# Antibody recognition of a Campylobacter DUF2018 domain protein

The starting design is an antibody Fv modelled against a DUF2018 domain protein from Campylobacter. Every structure and binding outcome here is computed, not measured.

Target sequence: MISAYANTIMSIVKDEKSIKKDALFKRMNMKESEFNESLGFLHEHAFIRLEAISDGLFEAIIVHYEGN

Starting Fv: VH: EVQLVESGAEVKKPGASVKVSCKASGYTFTNYLMHWVRQAPGQRLEWMGWIRPIIGDAKYSQKFQDRVTITRDTSASTAYMELSSLRSEDTAIYYCARESNNSKLLSSGRGGSYLDYWGQGTLVTVSS VL: QSALTQPASVSGSPGQSITISCTGTSSDIGRNSYVSWFQQHPGKAPKLMLYDNRKRASGVSSRFSGSKSGNTASLTISGLQAEDEADYYCSSQLRGRIVVFGGGTKLTVL

Numbering is sequential along each chain, and antibody residues are marked VH or VL.

The Fv sits over the end of a target helix and the loop and strand that follow it. VH Thr30, Leu33, Arg52, Ile54 and Ile55 gather around target His45, Ala46 and Phe47. In CDR-H3, VH Asn101 and Leu106 lie against target His43, and VH Arg110 pairs with target Glu59. CDR-L3 contributes hydrogen bonds through VL Gly96 and Arg97. This design is the first incumbent, the best so far, on which mutations are made and against which they are judged.

## VH R52K and I55T

VH Arg52 hydrogen-bonds to the backbone of target His45 and Ala46 and, like VH Ile55, rests against target Phe47. The R52K and I55T variant seems, in the model, to bind far less strongly than the incumbent. No reliable pose emerges. Lysine keeps the charge but may miss arginine's spread of hydrogen-bond donors, although the smaller, polar threonine could also be responsible.

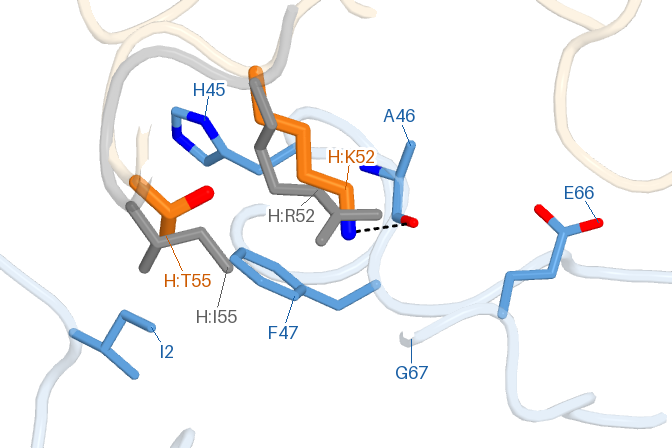
VH R52K and I55T near target His45, Ala46 and Phe47, with old side chains gray, new ones orange and target residues blue. Here and below, any dashes link polar atoms that lie close in one sampled model; the discussion ignores those that don't recur across predictions.

## VH T30I and L33A

VH Thr30 makes a backbone hydrogen bond to target His45, and VH Leu33 covers target His45 and Ala46. Adding T30I and L33A is expected to make binding much weaker. The Fv's placement becomes uncertain, perhaps because alanine leaves a gap, but neither mutation is tested alone.

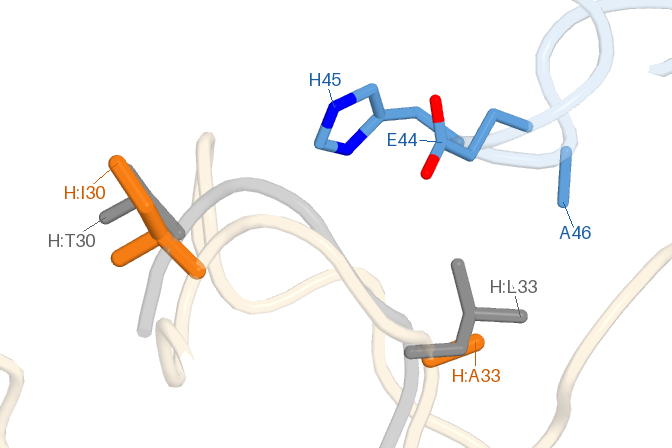
VH T30I and L33A beside target Glu44, His45 and Ala46.

## VH R52E and I54P

VH Arg52 holds the target backbone, while VH Ile54 contacts target Met1, Phe41 and His45. For R52E with I54P, the predicted verdict is strongly unfavorable. The model settles on no pose. Glutamate cannot donate arginine's hydrogen bonds, and proline may distort the loop.

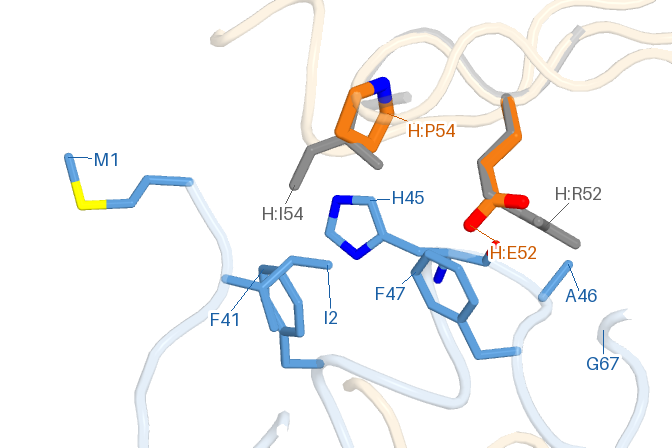
VH R52E and I54P, overlaid on the incumbent's pose, near target Phe41, His45 and Phe47.

## VL R97L

VL Arg97 hydrogen-bonds to the backbone of target His43 and Ile48 and leans on target Ala46. The R97L variant's affinity is estimated to be far below the incumbent's. No dependable complex results, probably because leucine offers nothing to those polar backbone groups.

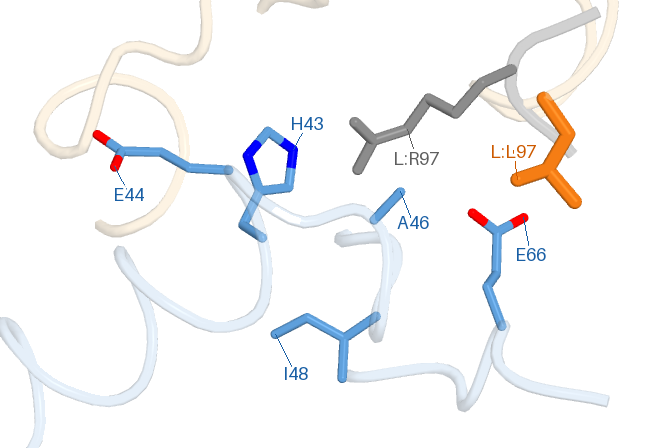
VL R97L, overlaid on the incumbent's pose, near target His43, Ala46 and Ile48.

## VH I55W

VH Ile55 lies against target Phe47. I55W is predicted to weaken binding. Tryptophan meets the same ring without gaining another partner, so its bulk may simply fit less well.

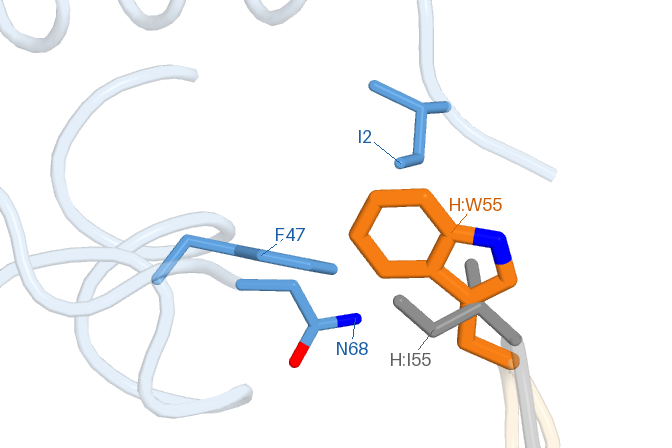
VH I55W with target Ile2, Phe47 and Asn68.

## VH N31D and Y32H

VH Asn31 grazes target Glu44 and His45, and VH Tyr32 has no lasting contact. The N31D and Y32H variant appears in the model to bind more strongly, and it becomes the incumbent. VH Asp31 keeps the same faint contacts, and VH His32 just reaches target Glu44. These small differences do not explain the gain.

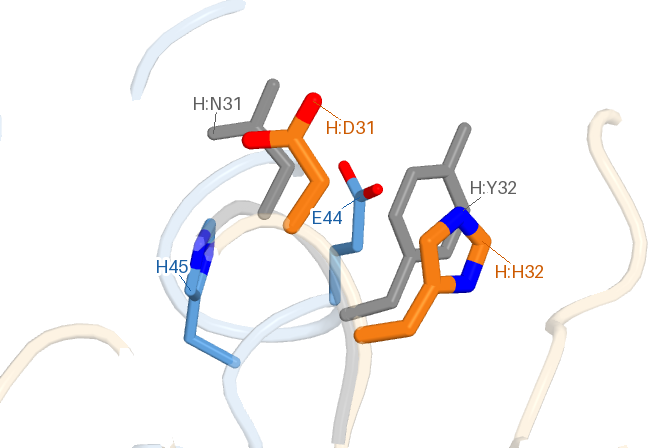
VH N31D and Y32H beside target Glu44 and His45.

## VH I54M and S108L

VH Ile54 now rests on target Phe41 and His45, while VH Ser108 skims target Ala52 and Ile61. Adding I54M and S108L is expected to weaken binding greatly. VH Met54 additionally reaches target Ile2, and VH Leu108 brushes target Lys21, Leu50 and Ile61, but VH Leu106 loses its packing against target Leu50. The new leucine may unsettle CDR-H3, though the methionine could contribute.

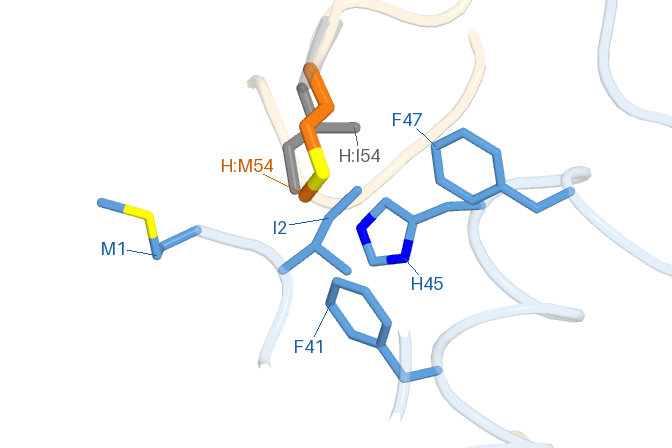
VH I54M with target Ile2, Phe41 and His45.

## VH L33I and VL N32D

VH Leu33 covers target His45 and Ala46, and VL Asn32 lightly touches target Glu51 and Ala52. For L33I with N32D, the computed verdict is unfavorable. VH Ile33 keeps the same partners, while VL Asp32 presses against the like-charged target Glu51. Either the altered branching or the repulsion could account for the loss.

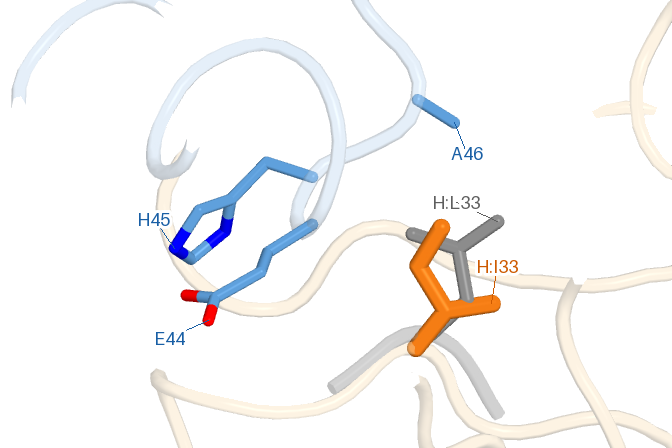
VH L33I beside target Glu44, His45 and Ala46.

## VH A58L

VH Ala58 makes marginal contact with target Asn68. The A58L variant's affinity is estimated to be lower than the incumbent's. VH Leu58 gains a backbone hydrogen bond to that asparagine, so the contacts leave the decline unexplained.

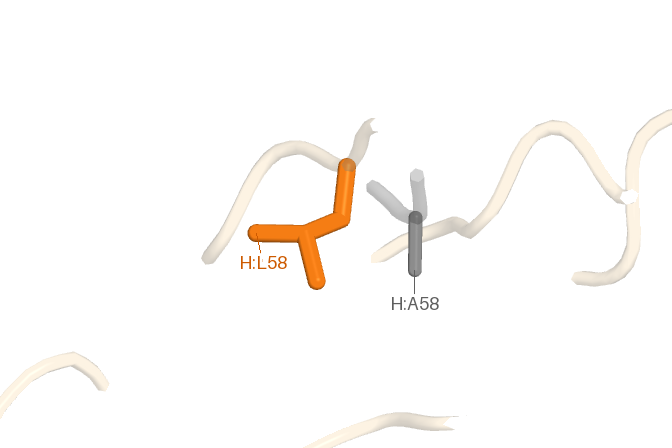
VH A58L, with no target residue near enough to be drawn.

## VH R52E and I54Q

VH Arg52 bonds to the backbone of target His45 and Ala46, and VH Ile54 meets target Phe41 and His45. Together, R52E and I54Q are predicted to weaken binding severely. The pose is undefined even without a proline, which casts suspicion on the loss of arginine, although glutamine also replaces a nonpolar contact.

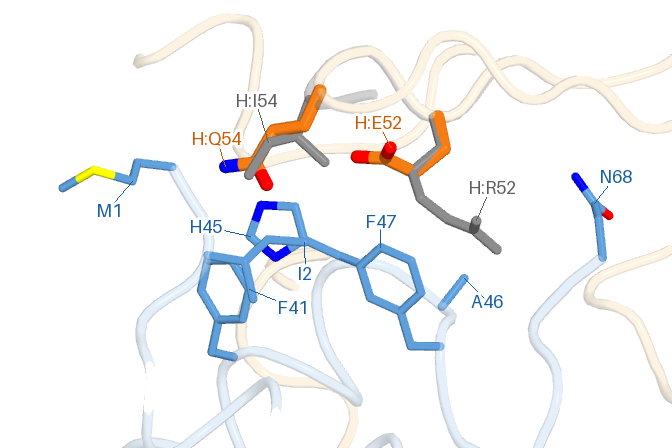
VH R52E and I54Q, overlaid on the incumbent's pose, near target Phe41, His45 and Ala46.

## VH N101V and VL N32D

VH Asn101 sits against target His43, and VL Asn32 grazes target Glu51 and Ala52. The N101V and N32D variant seems by prediction to bind more strongly, and both mutations are carried forward. VH Val101 contacts target His43 and Glu44. VL Asp32 lies near the negative target Glu51, and VL Arg97 loses its bond to target Ile48. Broader packing by valine plausibly outweighs these costs, but the aspartate's own effect is unresolved, since it occurs in both a gain and a loss.

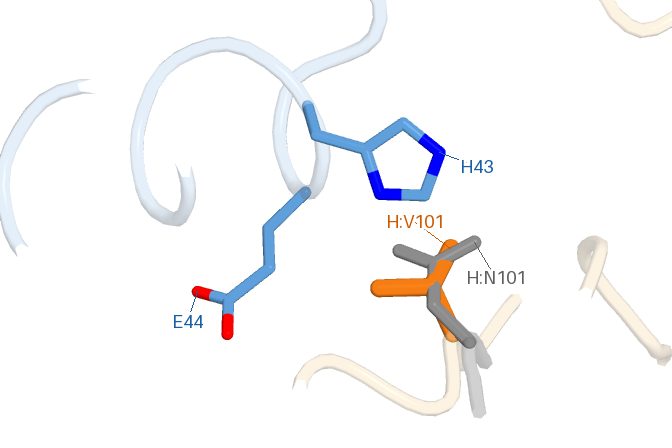
VH N101V beside target His43 and Glu44.

## VH G111I

VH Gly111 only just reaches target His43. Adding G111I is expected to make binding much weaker. Yet VH Ile111 makes a backbone hydrogen bond to that histidine and contacts target Leu50, Glu51 and Ala52. VL gains contacts too, while VH Arg110 comes away from target Ala52. The loop may need glycine's small size or flexibility more than it needs extra contacts.

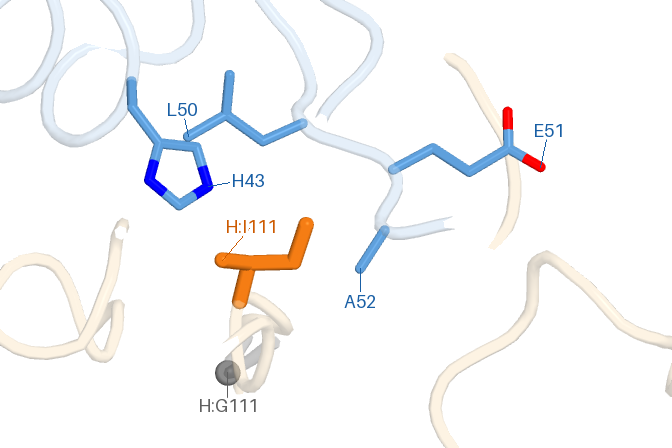
VH G111I with target His43, Leu50, Glu51 and Ala52.

## VH A58M and VL R97N

VH Ala58 now has no persistent contact, whereas VL Arg97 bonds to the backbone of target His43 and leans on target Ala46. For A58M with R97N, the predicted verdict is strongly unfavorable. No reliable pose remains. Asparagine is probably too short to stand in for arginine, though the methionine's effect is not separated.

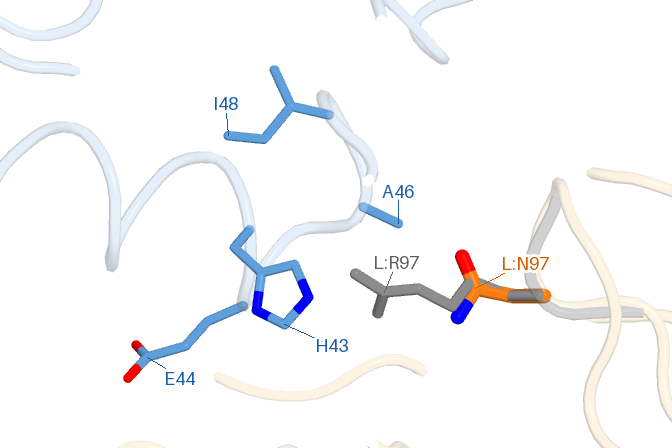
VL R97N, overlaid on the incumbent's pose, near target His43 and Ala46.

## VH G111I and VL R54S

VH Gly111 skims target His43, and VL Arg54 has no regular target partner. With G111I and R54S, affinity is estimated to be far below the incumbent's. VH Ile111 again bonds to target His43 through the backbone and meets target Leu50 and Glu51. Salt bridges join VL Arg31 to target Glu51 and VL Asp32 to target Arg49, but VH Arg110 again leaves target Ala52. The isoleucine, already costly alone, is the likely cause.

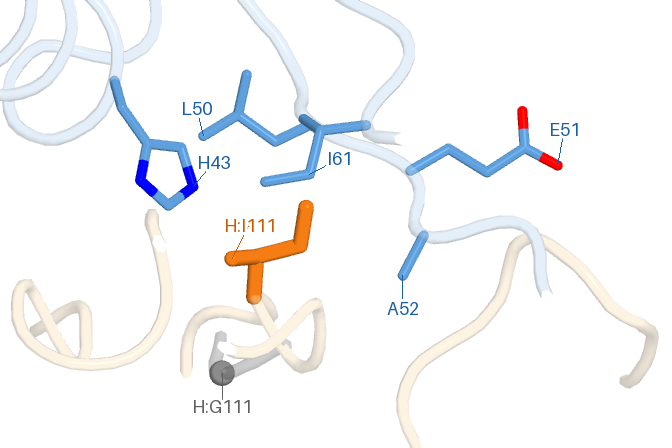
VH G111I with target His43, Leo50, Glu51 and Ala52.

## VH D31V and R52L

VH Asp31 brushes target His45, while VH Arg52 engages target His45, Ala46 and Phe47. D31V with R52L is predicted to weaken binding sharply. The model cannot place the Fv with confidence. Despite the accompanying mutation, this suggests that nonpolar bulk cannot replace arginine's hydrogen bonds.

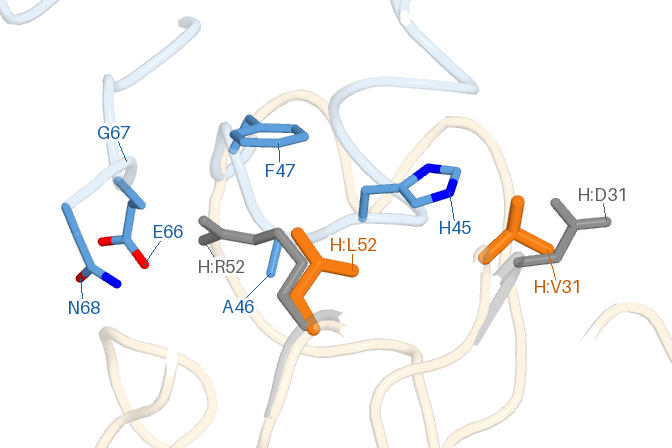
VH D31V and R52L, overlaid on the incumbent's pose, near target His45, Ala46 and Phe47.

## VL R97L in the current incumbent

VL Arg97 now lacks its bond to target Ile48 but still engages target His43 and Ala46. The R97L variant seems, as modelled, to bind far less strongly. Its pose is again uncertain, suggesting that the remaining backbone bond, or the positive charge, still matters.

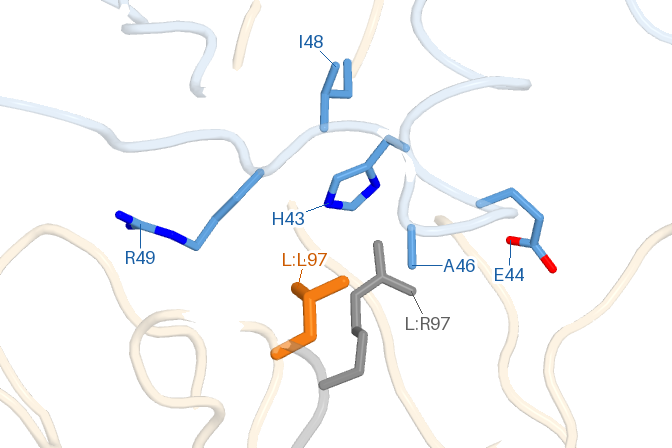
VL R97L near target His43, Ala46 and Ile48.

## VH G111K

VH Gly111 lies at the edge of target His43. Adding G111K is expected to make binding weaker. Lysine touches the histidine just as lightly, and VH Ser103 gains contact with target Glu44. The penalty is smaller than with isoleucine, consistent with a loop that prefers glycine and tolerates β-branching especially poorly.

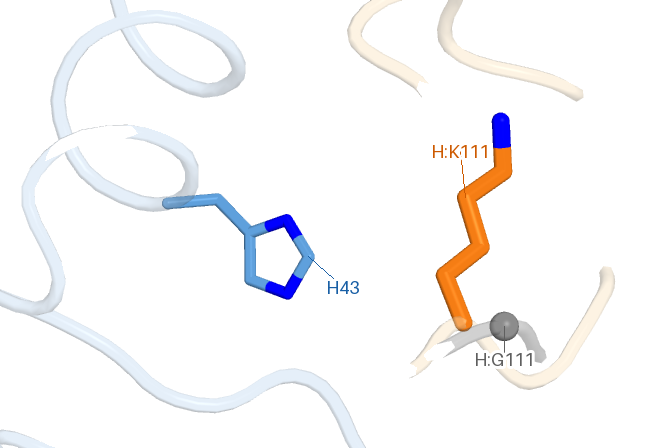
VH G111K beside target His43.

## VL G96K

VL Gly96 makes a backbone hydrogen bond to target Glu66. For G96K, the predicted verdict is favorable, and the variant becomes the incumbent. VL Lys96 keeps the bond and lays its side chain against the glutamate. Elsewhere, VH Gly109 bonds backbone to backbone with target Ala52, and VH Arg110 regains its original salt bridge with target Glu59. Added packing and complementary charge probably help, although the lysine itself forms no salt bridge.

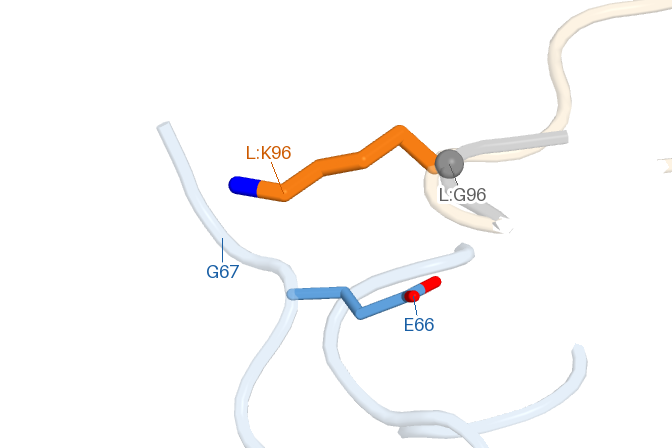
VL G96K beside target Glu66 and Gly67.

## The resulting design

The best design carries VH N31D, Y32H and N101V with VL N32D and G96K. It is predicted to bind far better than the starting Fv, and its interface is modelled with confidence.

Final Fv: VH: EVQLVESGAEVKKPGASVKVSCKASGYTFTDHLMHWVRQAPGQRLEWMGWIRPIIGDAKYSQKFQDRVTITRDTSASTAYMELSSLRSEDTAIYYCARESVNSKLLSSGRGGSYLDYWGQGTLVTVSS VL: QSALTQPASVSGSPGQSITISCTGTSSDIGRDSYVSWFQQHPGKAPKLMLYDNRKRASGVSSRFSGSKSGNTASLTISGLQAEDEADYYCSSQLRKRIVVFGGGTKLTVL

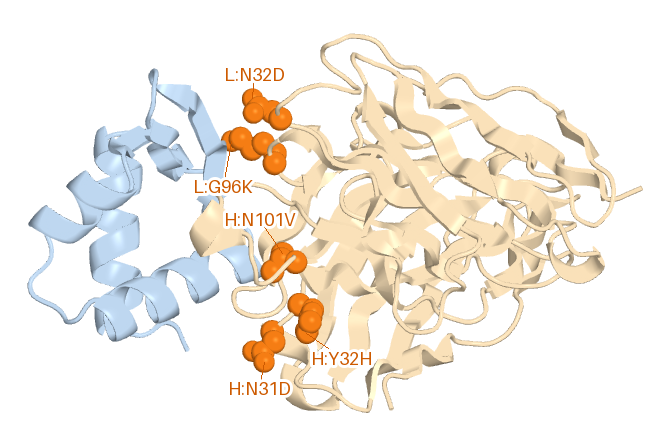
The whole final complex, with the target pale blue, the Fv pale orange and the mutated side chains as orange spheres.

## What the target wants from a binder

The predictions favor arginines at VH 52 and VL 97, donating hydrogen bonds to the target backbone at His43, His45 and Ala46. Helix ends commonly expose carbonyls that suit such donors. Every variant lacking either arginine loses a reliable pose, though only VL Arg97 is replaced alone.

Around them, the favored side chains are aliphatic and moderate in size: VH Leu33, Ile54 and Ile55 against the target patch of Phe41, His45, Ala46 and Phe47, and VH Val101, Leu105 and Leu106 along the target helix and Leu50. At the edges, the models favor VL Lys96 beside target Glu66 and retain VH Arg110 opposite target Glu59. VH Asp31 with His32, and VH Val101 with VL Asp32, are supported only as pairs.

The predictions argue against replacing either central arginine, enlarging VH Gly111, or placing tryptophan at VH 55 or leucine at VH 58. Extra contacts alone are a poor guide, since several variants gain them while losing predicted affinity.